Designing a minibinder against HypC

Let's begin with the surface our binder covers. The target is hydrogenase isoenzymes formation protein HypC, from Bacillota. It offers a helix lined with hydrophobic side chains, neighbouring strands and a loop at its amino terminus, with a histidine and acidic residues among the nonpolar ones.

Here is the target: MCIAVPGEVIKLFHTEARVKIMGIETIANIQLIDHLKVGEHVLIHAGCAIEKIDKSYYDDLLGIFESMVDGNEKEDG

And here is our starting binder, 89 residues long: SREELLKIALEESERELDEALEELKGKSKKAYKELKKMKKKLDKQADKAIKMMKKKYGDDPKTEYIVRLMFTDFLVAQIMEAIEALDAQ

The two are predicted to dock like this:
């Protein structure tokens, strides 16, 4: 995943977490986030969780992201 | 700090954008113009989203960095896809 996206923590390991991003589960490095818990939300960039965010903030970011993707799918080039 | 990490990530993504646009320009001026037009559209969308988010959550520099990072990374991905398509021709 090359795009910065909001995700939800599903399961924690040592240095990684399983995160849900738009219905798809993937693994993210969580070493930059202290005390992350299952059910919390993060911003993921370059395979790393870089910011913990509130649920309402997550919902709004997700909506912005979805509008960006839907409105700006690549053009024929 | 989290703010500084986000700022650094955004700066790196903006550098990648500049490099990708220059590479695209070298491969196809038509594609370059199309992606520059997309960039203008995305910049306006980002400005609007940042305004909305700051109104709801307050004036936090991290909000602007987060939203701009999302849009910039998306644009980089679109440009890299265009480059791959041109290389496959």
């Amino acid at each position: 995943m090359c795009i910065a996206v909001p995700g939800e923590v599903i399961k924690l390991f040592h240095t990684e977490a399983r995160v849900k991003i738009m219905g798809i589960e993937t693994i993210a490095n969580i070493q930059l986030i202290d005390h992350l818990k299952v059910g919390e939300h993060v911003l993921i960039h370059a395979g790393c969780a870089i910011e913990k965010i509130d649920k309402s903030y997550y919902d709004d970011l997700l909506g912005i992201f979805e509008s960006m993707v839907d409105g700006n799918e690549k053009e024929d080039g | 700090s989290r703010e500084e990490l986000l700022k650094i990530a955004l700066e790196e993504s903006e550098r990648e954008l500049d490099e990708a646009l220059e590479e695209l320009k070298g491969k196809s001026k038509k594609a370059y113009k199309e992606l520059k037009k997309m960039k203008k559209k995305l910049d306006k969308q980002a400005d609007k989203a940042i305004k909305m988010m700051k109104k709801k959550y307050g004036d936090d520099p991290k909000t602007e960095y987060i939203v701009r990072l999302m849009f910039t990374d998306f644009l980089v991905a679109q440009i890299m896809e265009a480059i791959e398509a041109l290389d496959a021709q």

Three binder helices meet this surface. Every structure and effect I describe comes from computational prediction, with nothing measured. Each design is made from the best so far, which I call the reference, and its mutations carry forward only if it does better.

Design 1. We change F to Y at position 74, in the binder's third helix, where F74 rests against target M68, V69 and N72. If this mutation is tested, it is predicted to come out level with the reference. Y74 keeps those neighbours and adds a hydrogen bond to N72, while binder L42 and Q45 lose touch with that residue. The gain and losses may cancel.

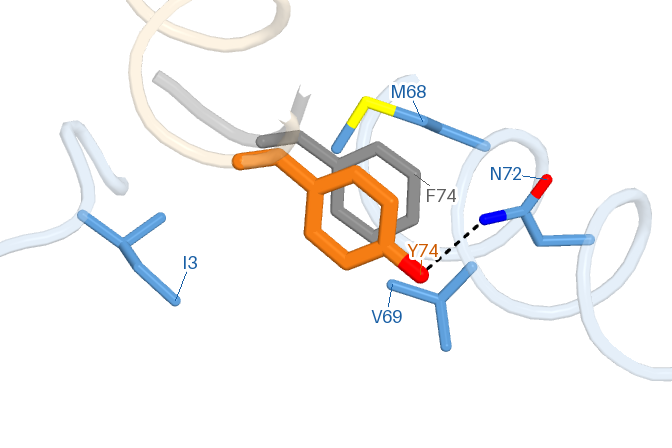
F to Y at position 74 beside target M68, V69 and N72, with the old side chain gray, the new one orange and target residues blue. Dashes in these pictures mark polar contacts in a single prediction; the description keeps to bonds found in a majority of the models.

Design 2. In the second helix, we change K to T at position 41 and M to K at position 53. K41 hydrogen-bonds to the backbone of target G71, and M53 nestles among target Y57, D60, L61 and I64. Built from the reference, this variant is predicted to be by far the weaker binder. It has no reliable placement on the target, so we cannot read new contacts. Burying a charged lysine in mostly hydrophobic surroundings is a plausible cause, though position 41 may contribute.

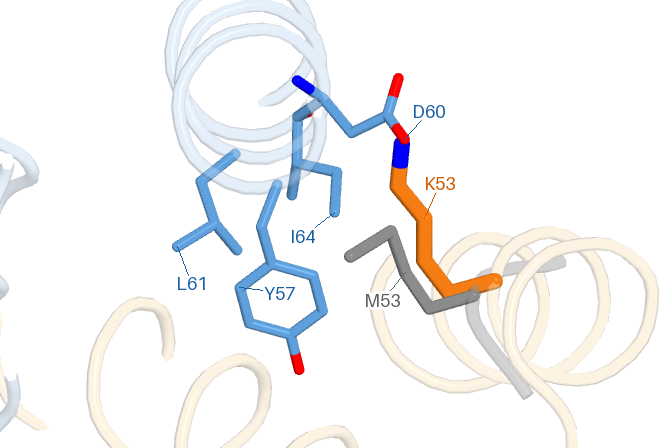
M to K at position 53, with target Y57, D60, L61 and I64.

Design 3. Next come E to Q at position 14 and Y to H at position 57. E14, in the first helix, has no lasting target contact. Binder Y57, in the second, lies against target S56, Y57 and D60 and hydrogen-bonds to each. There is reason to expect that the pair makes binding neither stronger nor weaker. Q14 stays off the target, while H57 keeps touching S56 and Y57 and bonds to D60. A smaller polar ring seems sufficient.

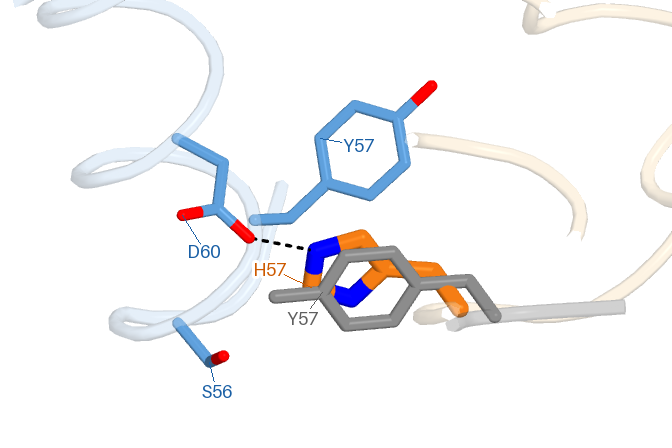
Y to H at position 57, with target S56, Y57 and D60.

Design 4. Now take R to A at position 2, in the first helix. R2 touches target L32 and hydrogen-bonds to its backbone. What this does to predicted binding, relative to the reference, is essentially nothing. A2 meets target E51, and binder A9 reaches target H45, so the arginine looks dispensable in this setting.

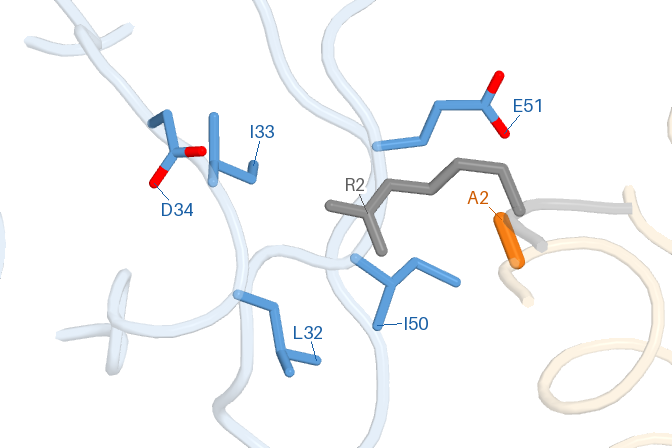
R to A at position 2, with target L32, I50 and E51.

Design 5. We combine L to Y at position 6 with F to Y at position 74. L6, in the first helix, leans on target I50, and F74 on target M68, V69 and N72. In this binder, the pair is not expected to alter binding. Y6 spreads across target L43, I50 and E51, and the tyrosines hydrogen-bond to E51 and N72 respectively. But binder R2 lets go of target L32, and binder L42 of N72, so the design may simply exchange comparable interactions.

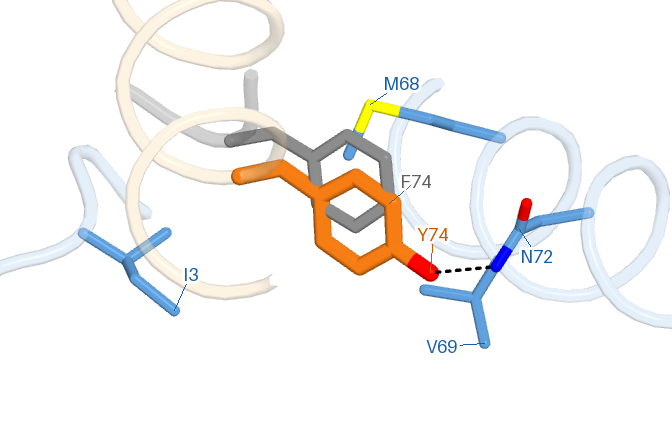
F to Y at position 74, with target I3, M68, V69 and N72.

Design 6. Consider D to N at position 73, in the third helix. D73 touches target I3 and hydrogen-bonds to target H45 and the backbone of A4. We note that this variant is modelled to bind about as tightly as the reference. N73 keeps the I3 contact but neither bond. The contacts don't explain why that costs so little.

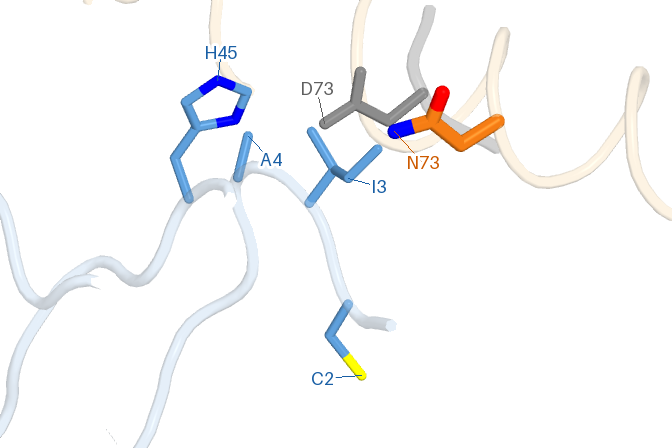
D to N at position 73, with target I3, A4 and H45.

Design 7. Here we change E to K at position 34 and Y to H at position 57, both in the second helix. E34 has no regular target partner, while Y57 engages target S56, Y57 and D60. If this pair is tested, we expect it to finish even with the reference, still our starting binder. K34 only grazes target D76, probably too lightly for the charge reversal to matter, and H57 again keeps a hydrogen bond to D60.

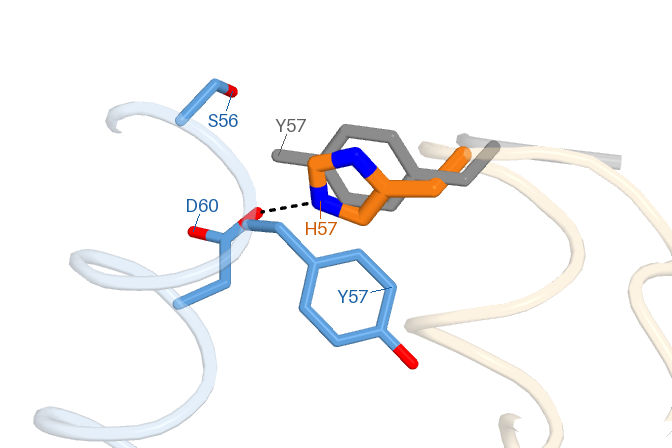
Y to H at position 57, beside target S56, Y57 and D60.

Design 8. We change Q to M at position 45 and I to M at position 66. Q45, in the second helix, hydrogen-bonds to target N72. I66, in the third, sits against target L43, Y57 and L61. Made from the reference, this variant is predicted to be the stronger binder, and it becomes our new reference. M45 lies on target M68, while M66 trades L61 for target E51 and I53. Binder M70 also gains target L43 and I64. Flexible methionines may follow this surface more closely, although this comparison cannot divide the credit.

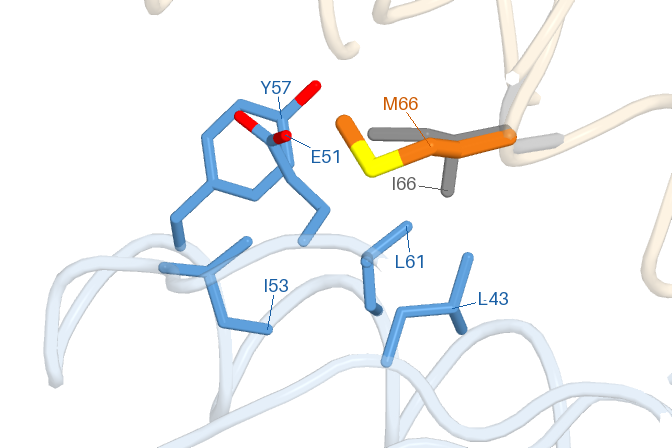
I to M at position 66, with target L43, E51, I53, Y57 and L61.

Design 9. Next door, we change V to M at position 67. V67 just brushes target L61. There is reason to expect that this makes binding weaker. M67 does reach target L61 and I64, but binder M53, M66 and M70 lose their contacts with target L61, I53 and L43 respectively. The longer side chain probably crowds well-placed neighbours, and valine stays.

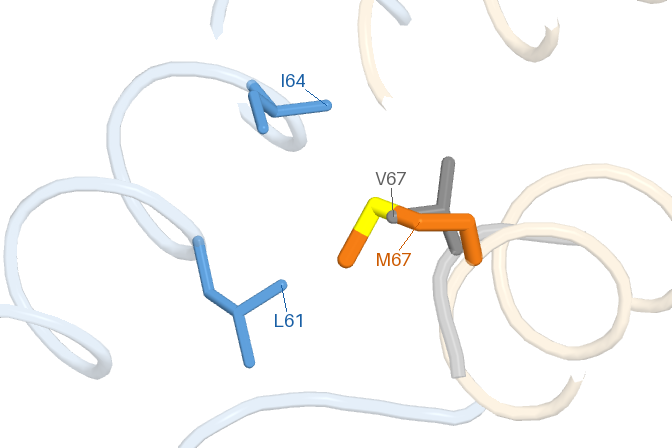
V to M at position 67, with target L61 and I64.

Design 10. Take L to D at position 5 and F to N at position 74. L5, in the first helix, skims target L32 and I50, while F74 covers target M68, V69 and N72. What the pair does to computed binding, relative to the reference, is reduce it. D5 only skims L32, and N74 retains M68 alone. Losing hydrophobic cover is a likely reason, but either mutation could be responsible.

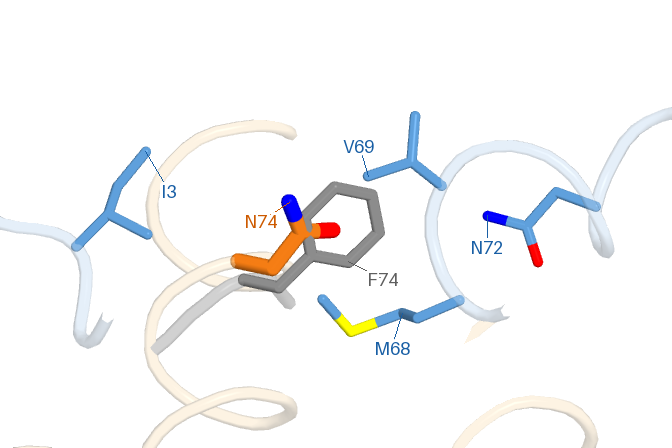
F to N at position 74, with target M68, V69 and N72.

Design 11. In the second helix, we change A to S at position 49, where A49 touches target I64. In this binder, the mutation boosts predicted binding, so it joins the reference. S49 still touches I64, and elsewhere binder L6 gains target E51 and binder Y57 gains target S56. The hydroxyl forms no hydrogen bond with the target, so the local contacts don't explain the gain. A subtle repositioning is possible.

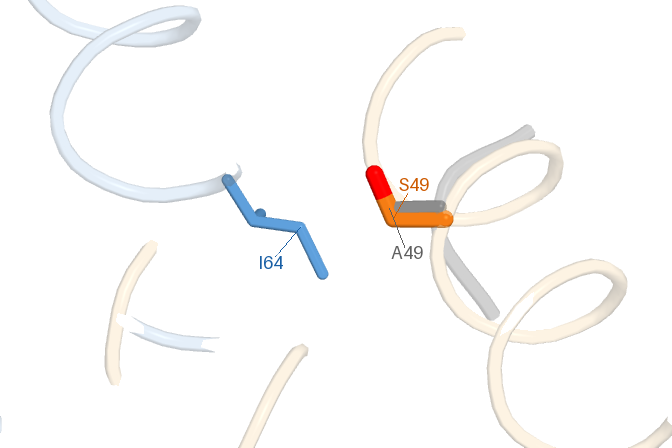
A to S at position 49, with target I64.

Design 12. Now we change A to I at position 9 and M to W at position 52. A9, in the first helix, scarcely reaches target H45, and M52, in the second, rests on target I64. If this pair is tested, it is predicted to come out ahead of the reference, and both mutations carry forward. I9 spans target H45 and I50, and W52 covers target D60 as well as I64. Larger side chains may be filling spare room, though we cannot tell which matters more.

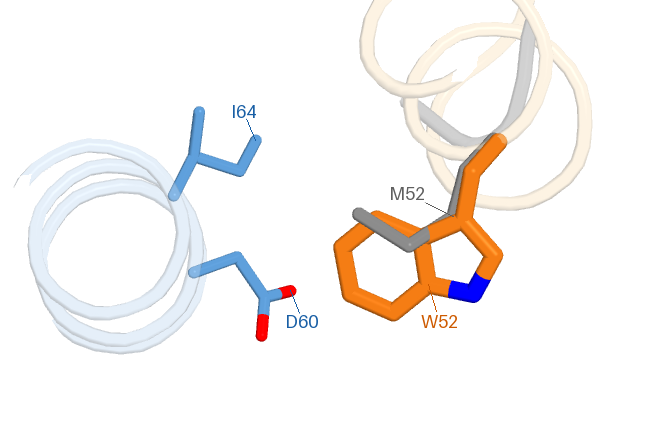
M to W at position 52, with target D60 and I64.

Design 13. We change R to F at position 2 and K to Q at position 48. In this reference, R2 hydrogen-bonds to the backbones of target L32 and I50 and forms a salt bridge with target E51. K48, in the second helix, has no lasting target contact. Built from the reference, this variant is expected to be a much weaker binder. F2 merely leans on E51, Q48 stays clear, and binder L6, K62 and M66 lose interactions with E51. Since alanine was tolerated earlier, the ring may be disrupting this patch, or arginine may matter more now. Position 48 could also contribute.

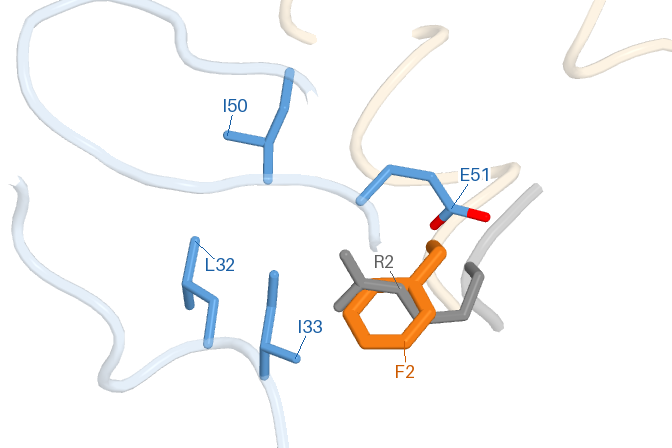
R to F at position 2, with target L32, I50 and E51.

Design 14. Next are L to F at position 6 and Y to L at position 57. L6 touches target I50 and E51, and binder Y57 hydrogen-bonds to target S56, Y57 and D60. There is reason to expect that these mutations make binding far weaker. Both new residues keep the same neighbours, but L57 makes none of the hydrogen bonds. Earlier designs tolerated a ring at position 6, and histidine at 57 kept the D60 bond, so I suspect the leucine, without being able to isolate it.

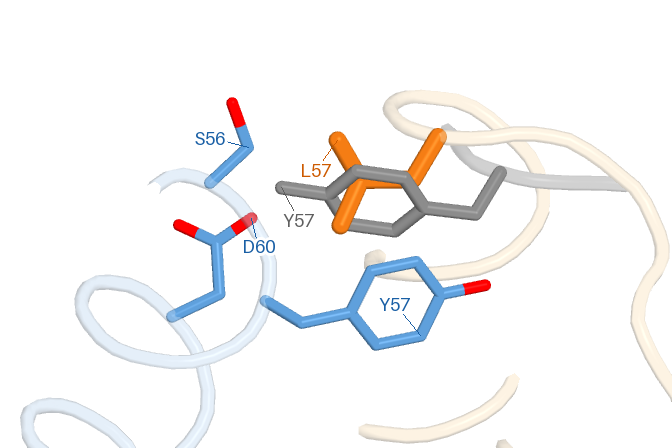
Y to L at position 57, with target S56, Y57 and D60.

Design 15. In the third helix, we change M to F at position 70 and F to L at position 74. M70 sits among target A4, P6, L43, L61, I64 and F65, while F74 lies on target M68 and V69. What this variant does to predicted binding, relative to the reference, is reduce it sharply. F70 now meets target I3, F65 and M68, and L74 hardly reaches the target. A rigid ring may not fit the methionine's pocket, and leucine may be too short at 74.

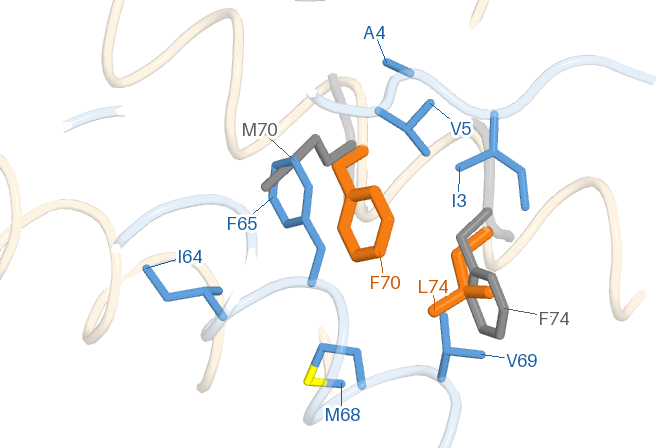
M to F at position 70 and F to L at position 74, with target I3, A4, I64, F65, M68 and V69.

Design 16. We change M to I at position 66, restoring the starting residue. M66 contacts target L43, E51, I53 and Y57. In this binder, the mutation reduces modelled binding. I66 regains target L61 but gives up E51 and I53. This isolates a benefit of methionine at 66, plausibly its longer, unbranched reach, and leaves the contribution of M45 unsettled.

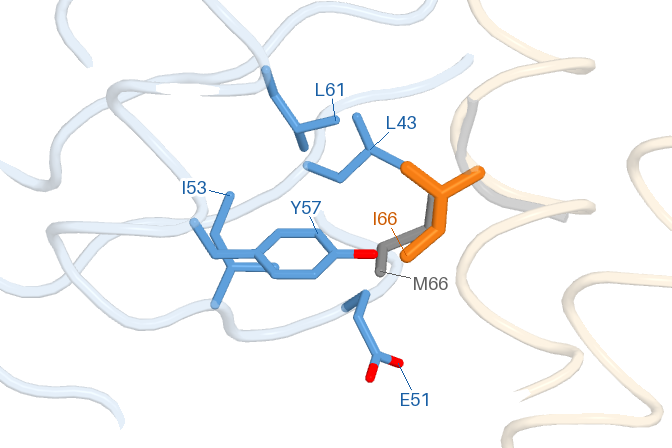
M to I at position 66, with target L43, E51, I53, Y57 and L61.

Design 17. We change L to K at position 6 and V to A at position 67. L6 rests on target I50 and E51, and V67 lightly touches target L61. We note that this variant is predicted to bind far less tightly than the reference. K6 forms a salt bridge with E51 but leaves I50, and A67 has no stable target contact. Binder I9, W52 and M70 also lose target I50, I64 and P6 respectively. The charge pair apparently cannot repay the lost packing, which either mutation might cause.

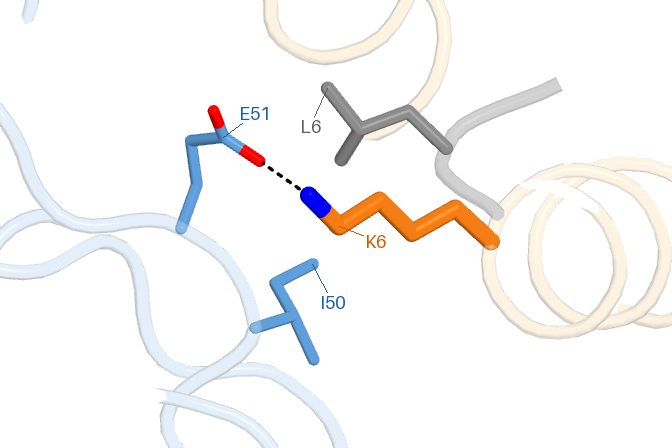
L to K at position 6, with target I50 and E51.

So the best overall is design 12, predicted to bind far better than the start, with a confidently modelled interface. Its mutations leave it with I9, M45, S49, W52 and M66.

Here is its sequence: SREELLKIILEESERELDEALEELKGKSKKAYKELKKMKKKLDKMADKSIKWMKKKYGDDPKTEYMVRLMFTDFLVAQIMEAIEALDAQ

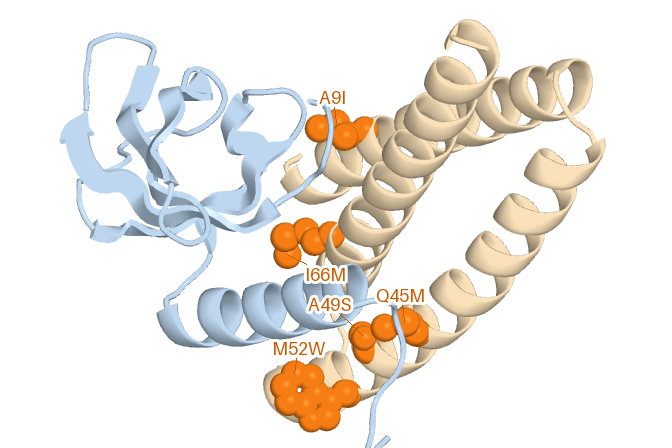
The whole final complex, with the target pale blue, the binder pale orange and side chains that differ from the start as orange spheres.

What does this target want from a binder? The predictions favor a hydrophobic centre built on flexible side chains, with methionine at binder position 66 and, on evidence from paired mutations, at 53 and 70. They favor an aromatic ring at 74, serine over alanine at 49, and a compact valine at 67. Isoleucine at 9 and tryptophan at 52 are favored together.

Around that centre, they favor a hydrogen-bonding ring at 57 for target D60, a side chain at 6 that covers target I50, and arginine over phenylalanine at 2. They argue against extra length at 67 and, less certainly because the mutations came in pairs, against lysine at 6 or 53, leucine at 57, a ring at 70 and smaller residues at 74. Throughout, the predictions favor new contacts that leave the surrounding packing largely intact.